User: A phenylalanine sits in a loop just past a helix on this target, an FeS cluster biogenesis domain-containing protein from Lactobacillaceae. How does this nanobody meet it?

Target: MKLTITDAALAQLKKVFPANSKLLLSFDDGVGPFSKVGVCSLDTSYDVIAVDKDAKVPDYDTKLSANSGDWYFKGYSKIYLDEDMKLDYKNNQVVLSGESGIMDSNIELKDLTKQSVE

Starting nanobody: EVQLVESGGGVVQPGRSLRLSCAASGFDLFFYYMHWVRQAPGKGLEWIGNIQSFGNTDYNPSLKSLVTISRDDSTNTLYLQMNSLRAEDTAIYYCARRDGPSERDARYYWGKGTLVTVSS

Here is the predicted structure of the unmutated complex.
Amino acid sequence: MKLTITDAALAQLKKVFPANSKLLLSFDDGVGPFSKVGVCSLDTSYDVIAVDKDAKVPDYDTKLSANSGDWYFKGYSKIYLDEDMKLDYKNNQVVLSGESGIMDSNIELKDLTKQSVE
Amino acid sequence: EVQLVESGGGVVQPGRSLRLSCAASGFDLFFYYMHWVRQAPGKGLEWIGNIQSFGNTDYNPSLKSLVTISRDDSTNTLYLQMNSLRAEDTAIYYCARRDGPSERDARYYWGKGTLVTVSS
Repeated sequence: MKLTITDAALAQLKKVFPANSKLLLSFDDGVGPFSKVGVCSLDTSYDVIAVDKDAKVPDYDTKLSANSGDWYFKGYSKIYLDEDMKLDYKNNQVVLSGESGIMDSNIELKDLTKQSVE
Repeated sequence: EVQLVESGGGVVQPGRSLRLSCAASGFDLFFYYMHWVRQAPGKGLEWIGNIQSFGNTDYNPSLKSLVTISRDDSTNTLYLQMNSLRAEDTAIYYCARRDGPSERDARYYWGKGTLVTVSS
């Protein structure tokens, strides 16, 4: 499983995320396999999240190899990800695509490195 | 064009510290796995460690207590700090840029190397 990040996307991430960040690819459907009953209209989304390099994120237990560094994701969400993914920056939007085409055309970049999490 | 130029090598006494530099041009260091690798006389390449986008580092476990990799994004320069140098640390030291999303698919761009000789 690999993530190829274009130079345009990397430049955008550098603008919005600080140094010493751990990078996460988040997929949270709220409803695992049950969401396929009729409609997939639940709060499913892909996000790119930065946390402090030393932050404890135990649910993000699986490494995703990227050209820029190691990213992490929730291993149980693997069914919603592709083996070869691409992160690009087009029309002021961060776009995630996979082997079957676009997965999310407007990914939210969340900087949680400064969050006081309790 | 991509260029990597190592500097800071030379003759140093055992027990001393030394900082090597790798000046990068033609690309932004921030965006790549950047590695330090060394080759002692008559031996193969030994990986020292890397620094990744956003600053994460990974080290050869046998060297982890003796070395630190850092970079200065404003000067586009990679550093290797080496402490408590020993004769076995005598080697040519290279910096290398990883191109590719995985180690198995990666190609590497290498610097020319800088010689460090640890001798009394």

Expert: That is target F17, and binder F54 in CDR2 rests against it and its neighbors L13, K14, S21 and L23. Binder Q52, S53 and N56 hydrogen-bond to the target backbone. In CDR1, F30 and F31 lie on the target helix, D28 forms a salt bridge with target K14, and Y33 meets the target's N67 to D70 stretch. In CDR3, R98 and P101 bond to target A66 and S65 respectively, and D105 pairs with target K2.

Numbering is sequential along each chain, with no antibody scheme. Every structure and outcome here is a model's prediction, not a laboratory measurement. Each design mutates the best nanobody so far, called the reference.

User: Is R98Q+P101I an upgrade?

Expert: No, more of a predicted sidegrade, so the start remains the reference. Q98 gives up arginine's hydrogen bond to the target A66 backbone. I101 loses proline's bond to target S65 but spreads across K2, T4, S65, A66 and N67. Elsewhere, CDR1 gains contacts while binder D105 loses its salt bridge. These gains and losses may cancel.

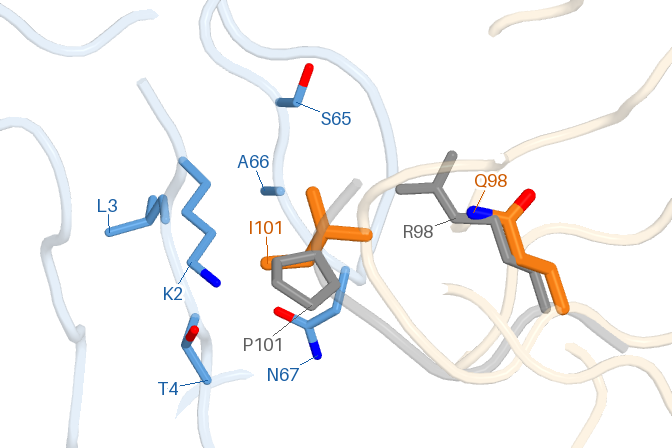
R98Q+P101I near target K2, T4 and S65 to N67, with old side chains gray, new ones orange and target residues blue. Each close-up shows one of several predicted models, with close polar atoms joined by dashes; the description keeps to bonds found in a majority of the models.

User: Would Y32S+R98K outcompete the reference for the target?

Expert: No, it is predicted to lose. Binder Y32 only grazes target D7 and N67, while R98 bonds to target A66. The variant has no reliable placement, so its contacts are unknown. Tyrosine may support CDR1's shape, or lysine may substitute poorly for arginine.

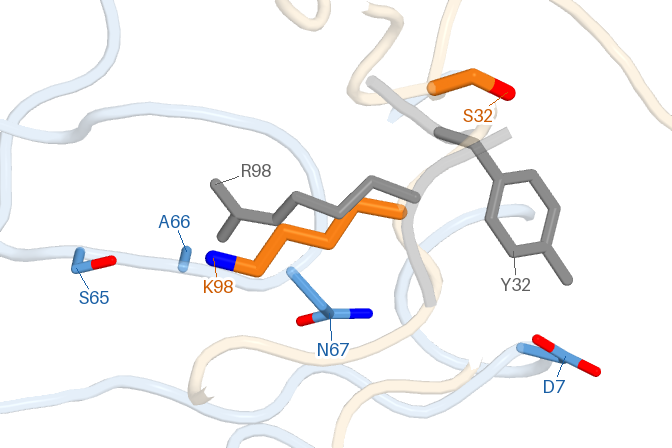
Y32S+R98K beside target D7, S65, A66 and N67.

User: Say whether F30L+S53D raises binding.

Expert: It doesn't; it lowers predicted binding sharply, leaving the docking uncertain. In the reference, F30 leans on target K14, and S53 fits against target S68 and bonds to its backbone. Leucine offers no flat ring, and aspartate may force a charge into a spot suited to a small hydroxyl.

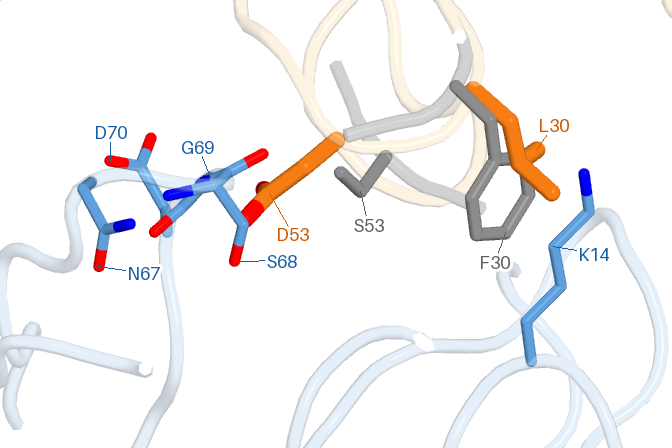
F30L+S53D overlaid on the reference pose, with target K14 and N67 to D70.

User: Would Y32N+S102V bind better or worse than the reference?

Expert: Far worse, by prediction, with no dependable binding arrangement. Binder Y32 has little target contact and S102 merely brushes target S65, so the contacts don't explain the drop. An effect on the binder's loop shapes is possible.

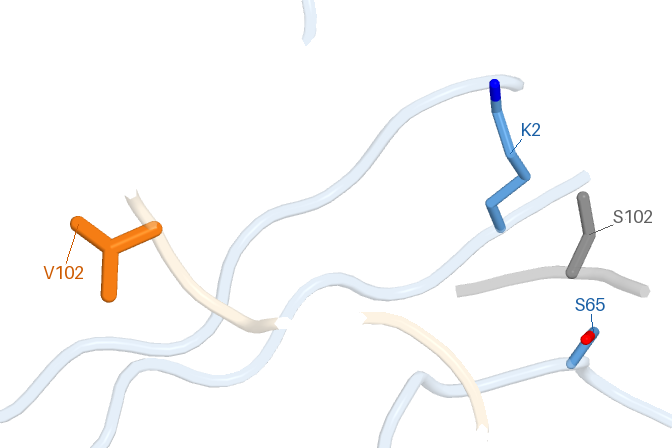
S102V overlaid on the reference pose, near target K2 and S65.

User: Is F30I+F31N an upgrade?

Expert: No, a large predicted downgrade, and the model cannot place it with confidence. The two phenylalanines cover target L10, A11 and K14. Swapping them for a branched side chain and a small polar amide probably leaves that helix's nonpolar surface less well covered.

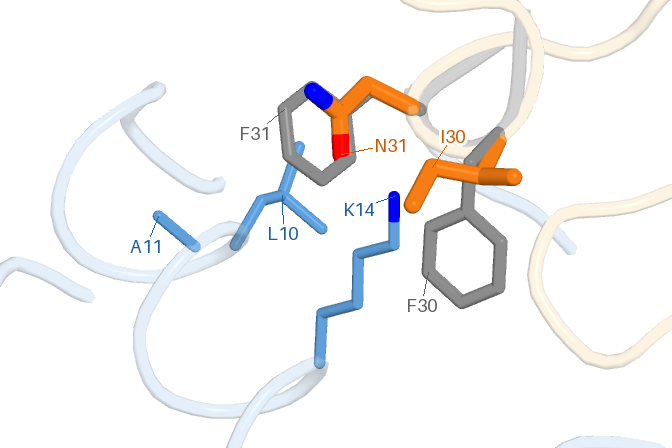
F30I+F31N superimposed on the reference pose, with target L10, A11 and K14.

User: Would F30E+S53N outcompete the reference?

Expert: No, it is expected to lose heavily, and no trustworthy complex emerges. Glutamate could in principle pair with target K14, but F30's ring may be better suited to that lysine's hydrocarbon stem. Asparagine may also crowd serine's close approach to target S68.

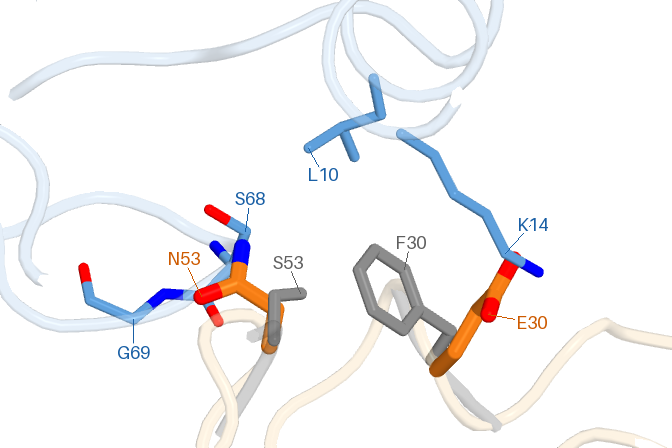
F30E+S53N overlaid on the reference pose, with target L10, K14, S68 and G69.

User: Say whether F31Y+N56I raises binding.

Expert: It does, by a wide predicted margin, and this design becomes the reference. Y31 keeps an aromatic ring on target L10 and A11. I56 trades asparagine's hydrogen bond to the target S21 backbone for packing against target N20, K22 and K53. Binder F30 also reaches target L10, and P101 gains a backbone bond with target A66, although D28's salt bridge and some Y33 contacts disappear. Isoleucine may suit the long hydrocarbon stems of those lysines, but neither mutation is tested alone.

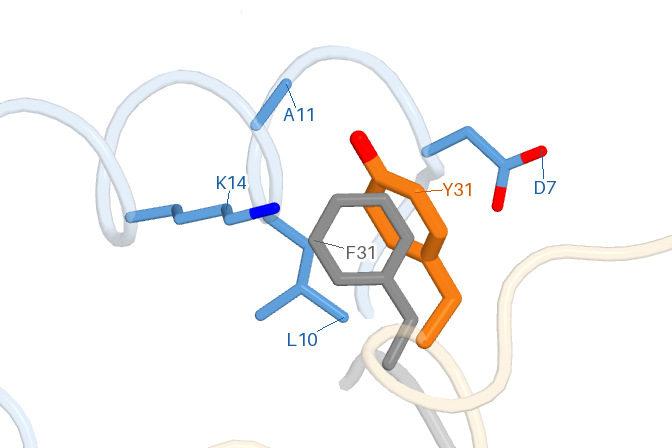
F31Y beside target D7, L10, A11 and K14.

User: Would F54L+D105E bind better or worse than this reference?

Expert: Far worse in the prediction, with its position on the target unresolved. Leucine is hydrophobic but may underfill the space F54 occupies among target L13, F17 and L23. Glutamate keeps D105's charge while lengthening the side chain that pairs with target K2. Both swaps look conservative, and either could contribute.

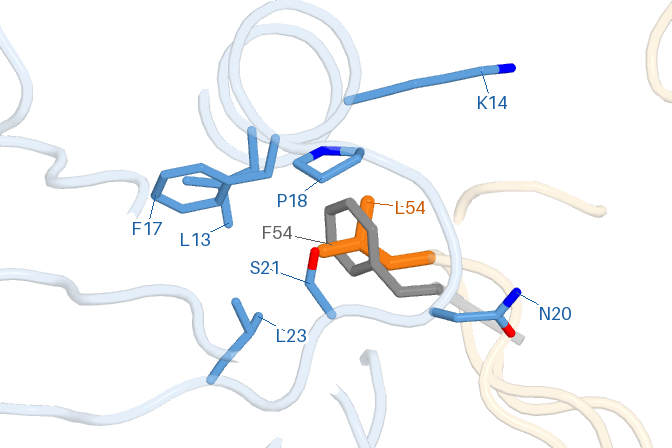
F54L among target L13, K14, F17, S21 and L23.

User: Is D28L+Y31D an upgrade?

Expert: No, a steep computed downgrade, without a credible docking. Binder D28 now only skims target K14, whereas Y31 covers target L10 and A11. Replacing that ring with a short, charged side chain on a nonpolar patch seems the likelier cause.

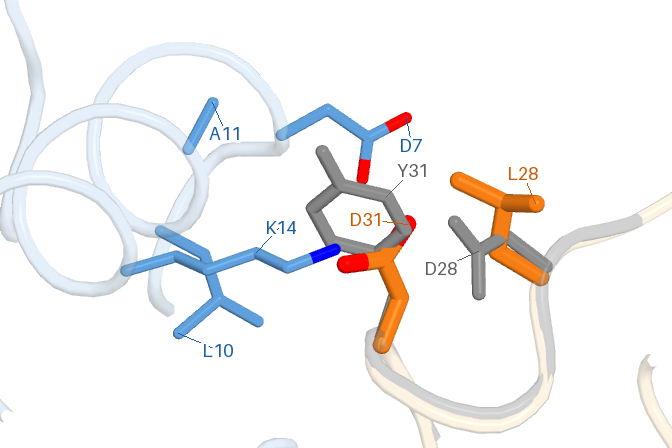
D28L+Y31D overlaid on the reference pose, with target D7, L10, A11 and K14.

User: Would R98H+P101Q outcompete the reference?

Expert: No, it is predicted to fall far behind. H98 loses the bond to target A66. Proline's packing on target K2, A66 and N67 and its backbone hydrogen bonds give way to faint contact from Q101. Binder I56 also loses target K22, while Y33 and Q52 gain contacts. CDR3 probably sits less snugly.

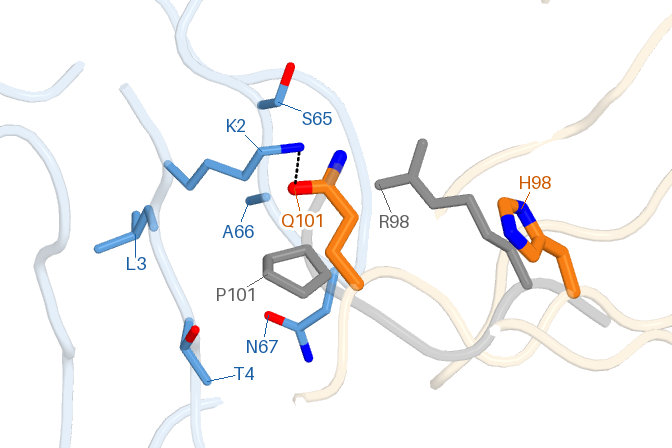
R98H+P101Q near target K2, T4 and S65 to N67.

User: Say whether R98Y+P101N raises binding.

Expert: It doesn't; modelled binding drops greatly. Y98 makes no lasting contact, and N101 only grazes the surface that proline grips. Binder D105's salt bridge and I56's contact with target K22 go too, despite gains at Y33. Since R98Q+P101I loses arginine's bond at no net cost, a polar side chain at position 101 may be the bigger problem, though a ring at 98 could also interfere.

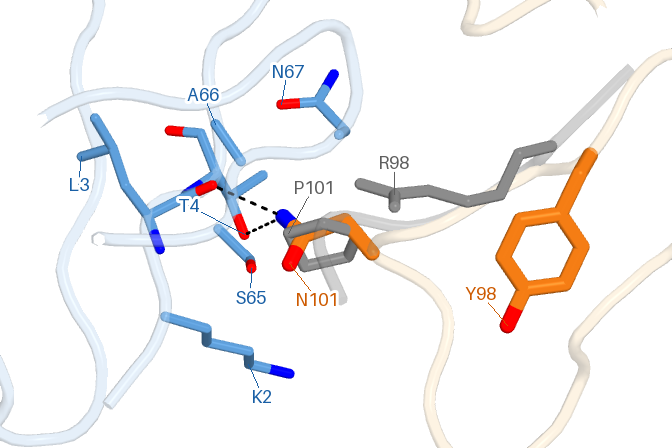
R98Y+P101N near target K2, T4 and S65 to N67.

User: Would Y33S+R104E bind better or worse than the reference?

Expert: Better, by prediction, so both mutations carry forward into a new reference. S33 gives up tyrosine's packing on target G69 and hydrogen bond to D70, and just brushes N67. Binder Q52 now packs against target D70. Position 104 has no consistent contact before or after. The contacts don't readily explain the gain; the smaller residue may let CDR2 settle, or the charge reversal may act indirectly.

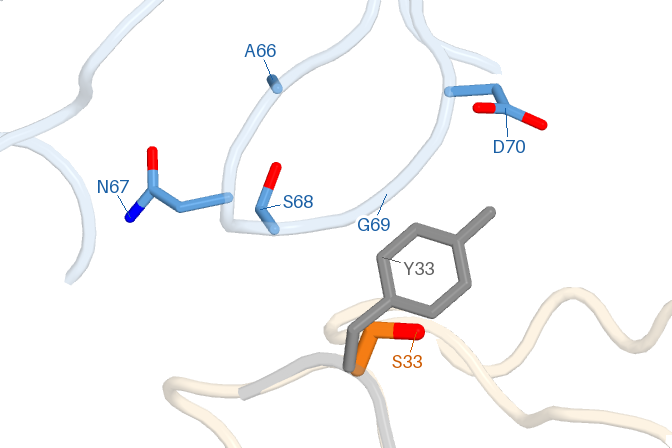
Y33S beside target A66 to D70.

User: Is S53H+P101L an upgrade?

Expert: No, a major predicted downgrade, with no convincing placement. In the reference, S53 and P101 bond backbone to backbone with target S68 and A66 respectively. Histidine may be too bulky for serine's spot. Isoleucine at 101 is tolerated in an earlier pairing, which points suspicion toward S53H without clearing leucine.

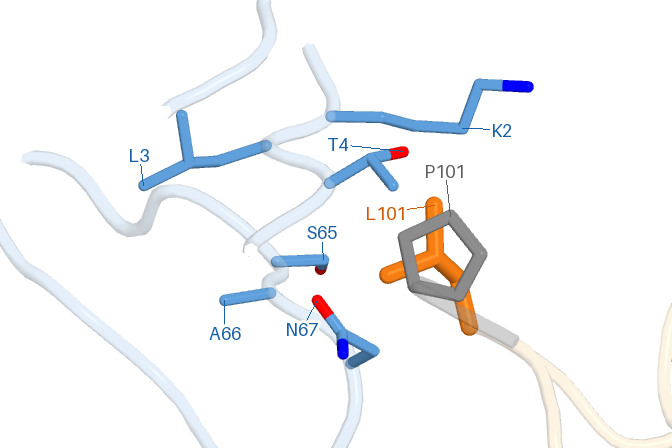
P101L near target K2, T4 and S65 to N67.

User: Would Y31K+I56N outcompete the reference?

Expert: No, it is expected to lose by a long way, and its contacts cannot be read reliably. In this reference, Y31 lies on target D7, L10 and A11, and I56 on target N20, S21 and K53. Putting charged or polar groups at both positions plausibly weakens both packing patches together.

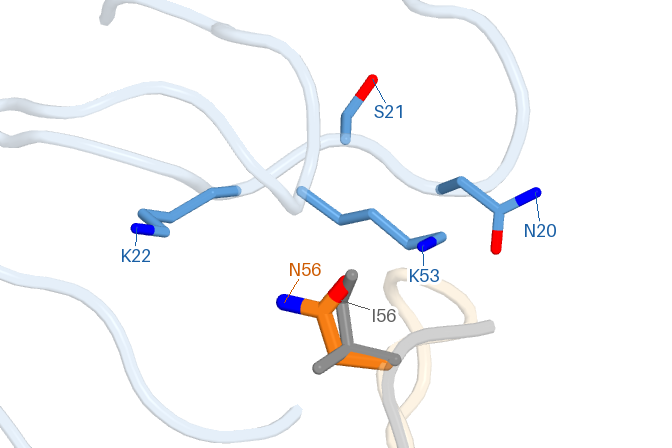
I56N overlaid on the reference pose, with target N20, S21, K22 and K53.

User: Say whether G100Q+D105Y raises binding.

Expert: It doesn't; predicted binding falls steeply, and the pose is uncertain. Tyrosine cannot reproduce D105's salt bridge with target K2, although the R98Q+P101I design holds level without that bridge. Binder G100 hardly meets target N67, but glycine may permit a loop shape that glutamine resists.

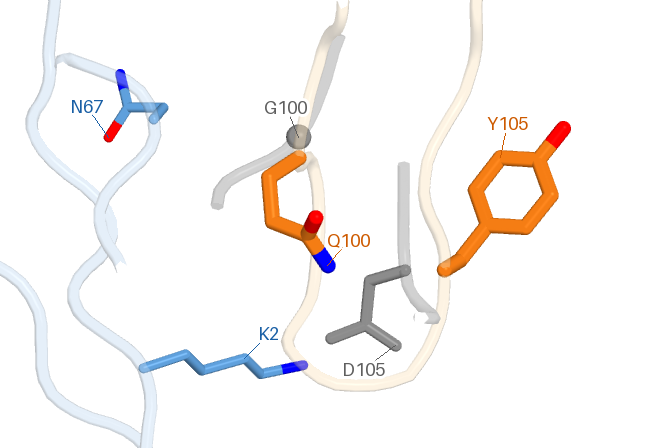
G100Q+D105Y superimposed on the reference pose, with target K2 and N67.

User: Would I56N+P101I bind better or worse than the reference?

Expert: Far worse, as modelled. N56 regains its bond to the target S21 backbone, as does F54, but isoleucine's packing on target N20, S21 and K53 is gone. I101 touches more of the target while losing proline's backbone bonds. Given the earlier sidegrade containing P101I, this suggests that packing at 56 outweighs a hydrogen bond there, though the backgrounds differ.

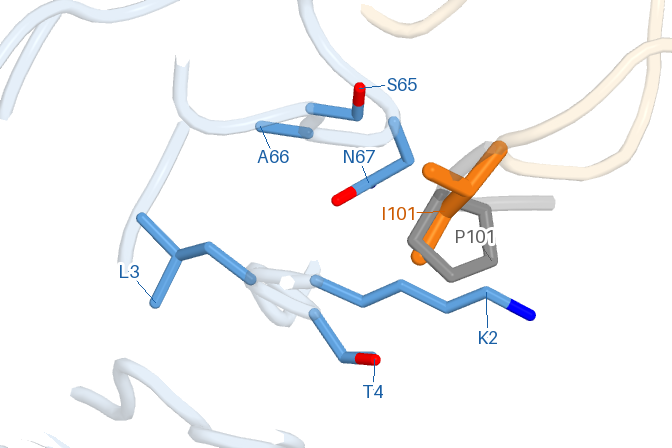
P101I beside target K2, T4 and S65 to N67.

User: Is S53N+F54S an upgrade?

Expert: No, a severe predicted downgrade, with no well-defined complex. Serine is too small and polar to replace F54's packing against target L13, F17 and L23, and asparagine may disturb the neighboring bonds to target S68. Together they probably undermine CDR2's hold.

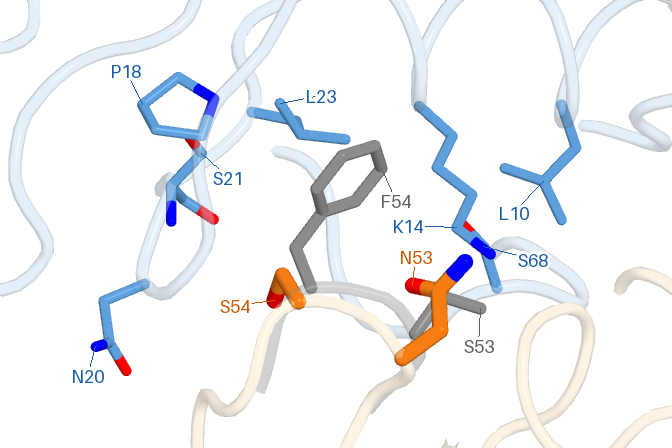
S53N+F54S overlaid on the reference pose, with target K14, N20, S21, L23 and S68.

User: Would Y31D+S102G outcompete the reference?

Expert: No, the prediction puts it far behind. D31 gains a salt bridge with target K14 and still touches L10, but loses tyrosine's packing on D7 and A11. G102, like serine, makes only glancing contact, and neighboring P101 loses its bond to target S65. The new charge pair apparently cannot offset the missing ring and a possibly looser CDR3.

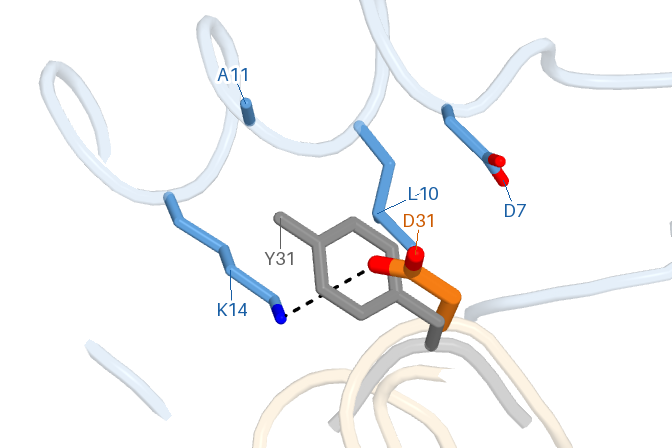
Y31D beside target D7, L10, A11 and K14.

User: Say whether Y31N+F54H raises binding.

Expert: It doesn't; expected binding is far lower, and the model finds no secure placement. Asparagine removes the ring lying on target L10 and A11. Histidine keeps a ring at 54, but a smaller, more polar one that probably suits target L13, F17 and L23 poorly.

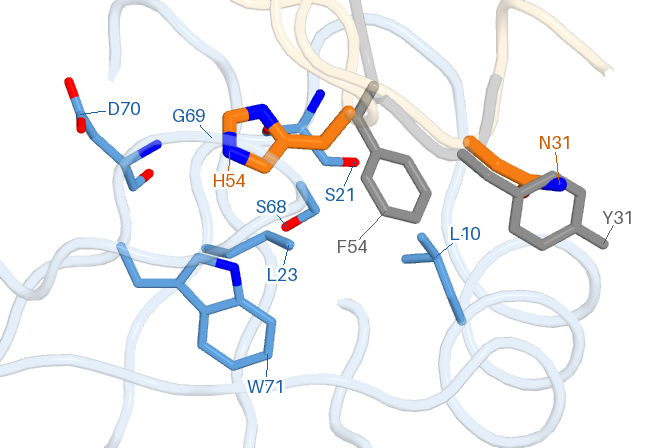
Y31N+F54H overlaid on the reference pose, with target L10, S21, L23 and S68 to W71.

User: Which design is best overall?

Expert: The one carrying F31Y+Y33S+N56I+R104E. It is predicted to bind far better than the start, with moderate confidence in its interface.

Final nanobody: EVQLVESGGGVVQPGRSLRLSCAASGFDLFYYSMHWVRQAPGKGLEWIGNIQSFGITDYNPSLKSLVTISRDDSTNTLYLQMNSLRAEDTAIYYCARRDGPSEEDARYYWGKGTLVTVSS

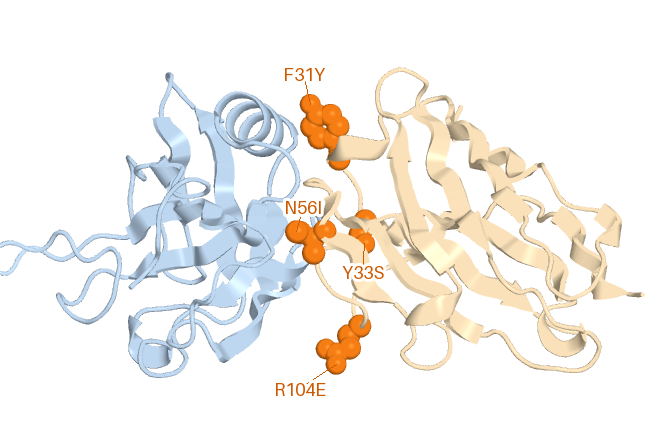
The final complex, with the target pale blue, the binder pale orange and the side chains of F31Y+Y33S+N56I+R104E as orange spheres.

User: What does this target want from a binder?

Expert: The predictions favor nonpolar packing framed by backbone hydrogen bonds. That means aromatic rings at binder positions 30 and 31 over the target helix, phenylalanine at 54 against target L13, F17 and L23, and isoleucine at 56 beside target N20 and K53. A small serine at binder 53 fits target S68, with Q52 alongside on target G69 and D70. In CDR3, the favored design keeps R98 and P101 at target A66 and acidic D105 at target K2, though R98Q+P101I holds level in the starting background. Serine at 33 and glutamate at 104 are favored as a pair.

The predictions disfavor designs with charged or small polar residues at 31, larger ones at 53, smaller ones at 54 or amides at 101, even when a new polar contact appears. Designs altering the lightly contacting binder Y32, G100 or S102 also fare poorly. Because all mutations come in pairs, each single-position preference remains an inference.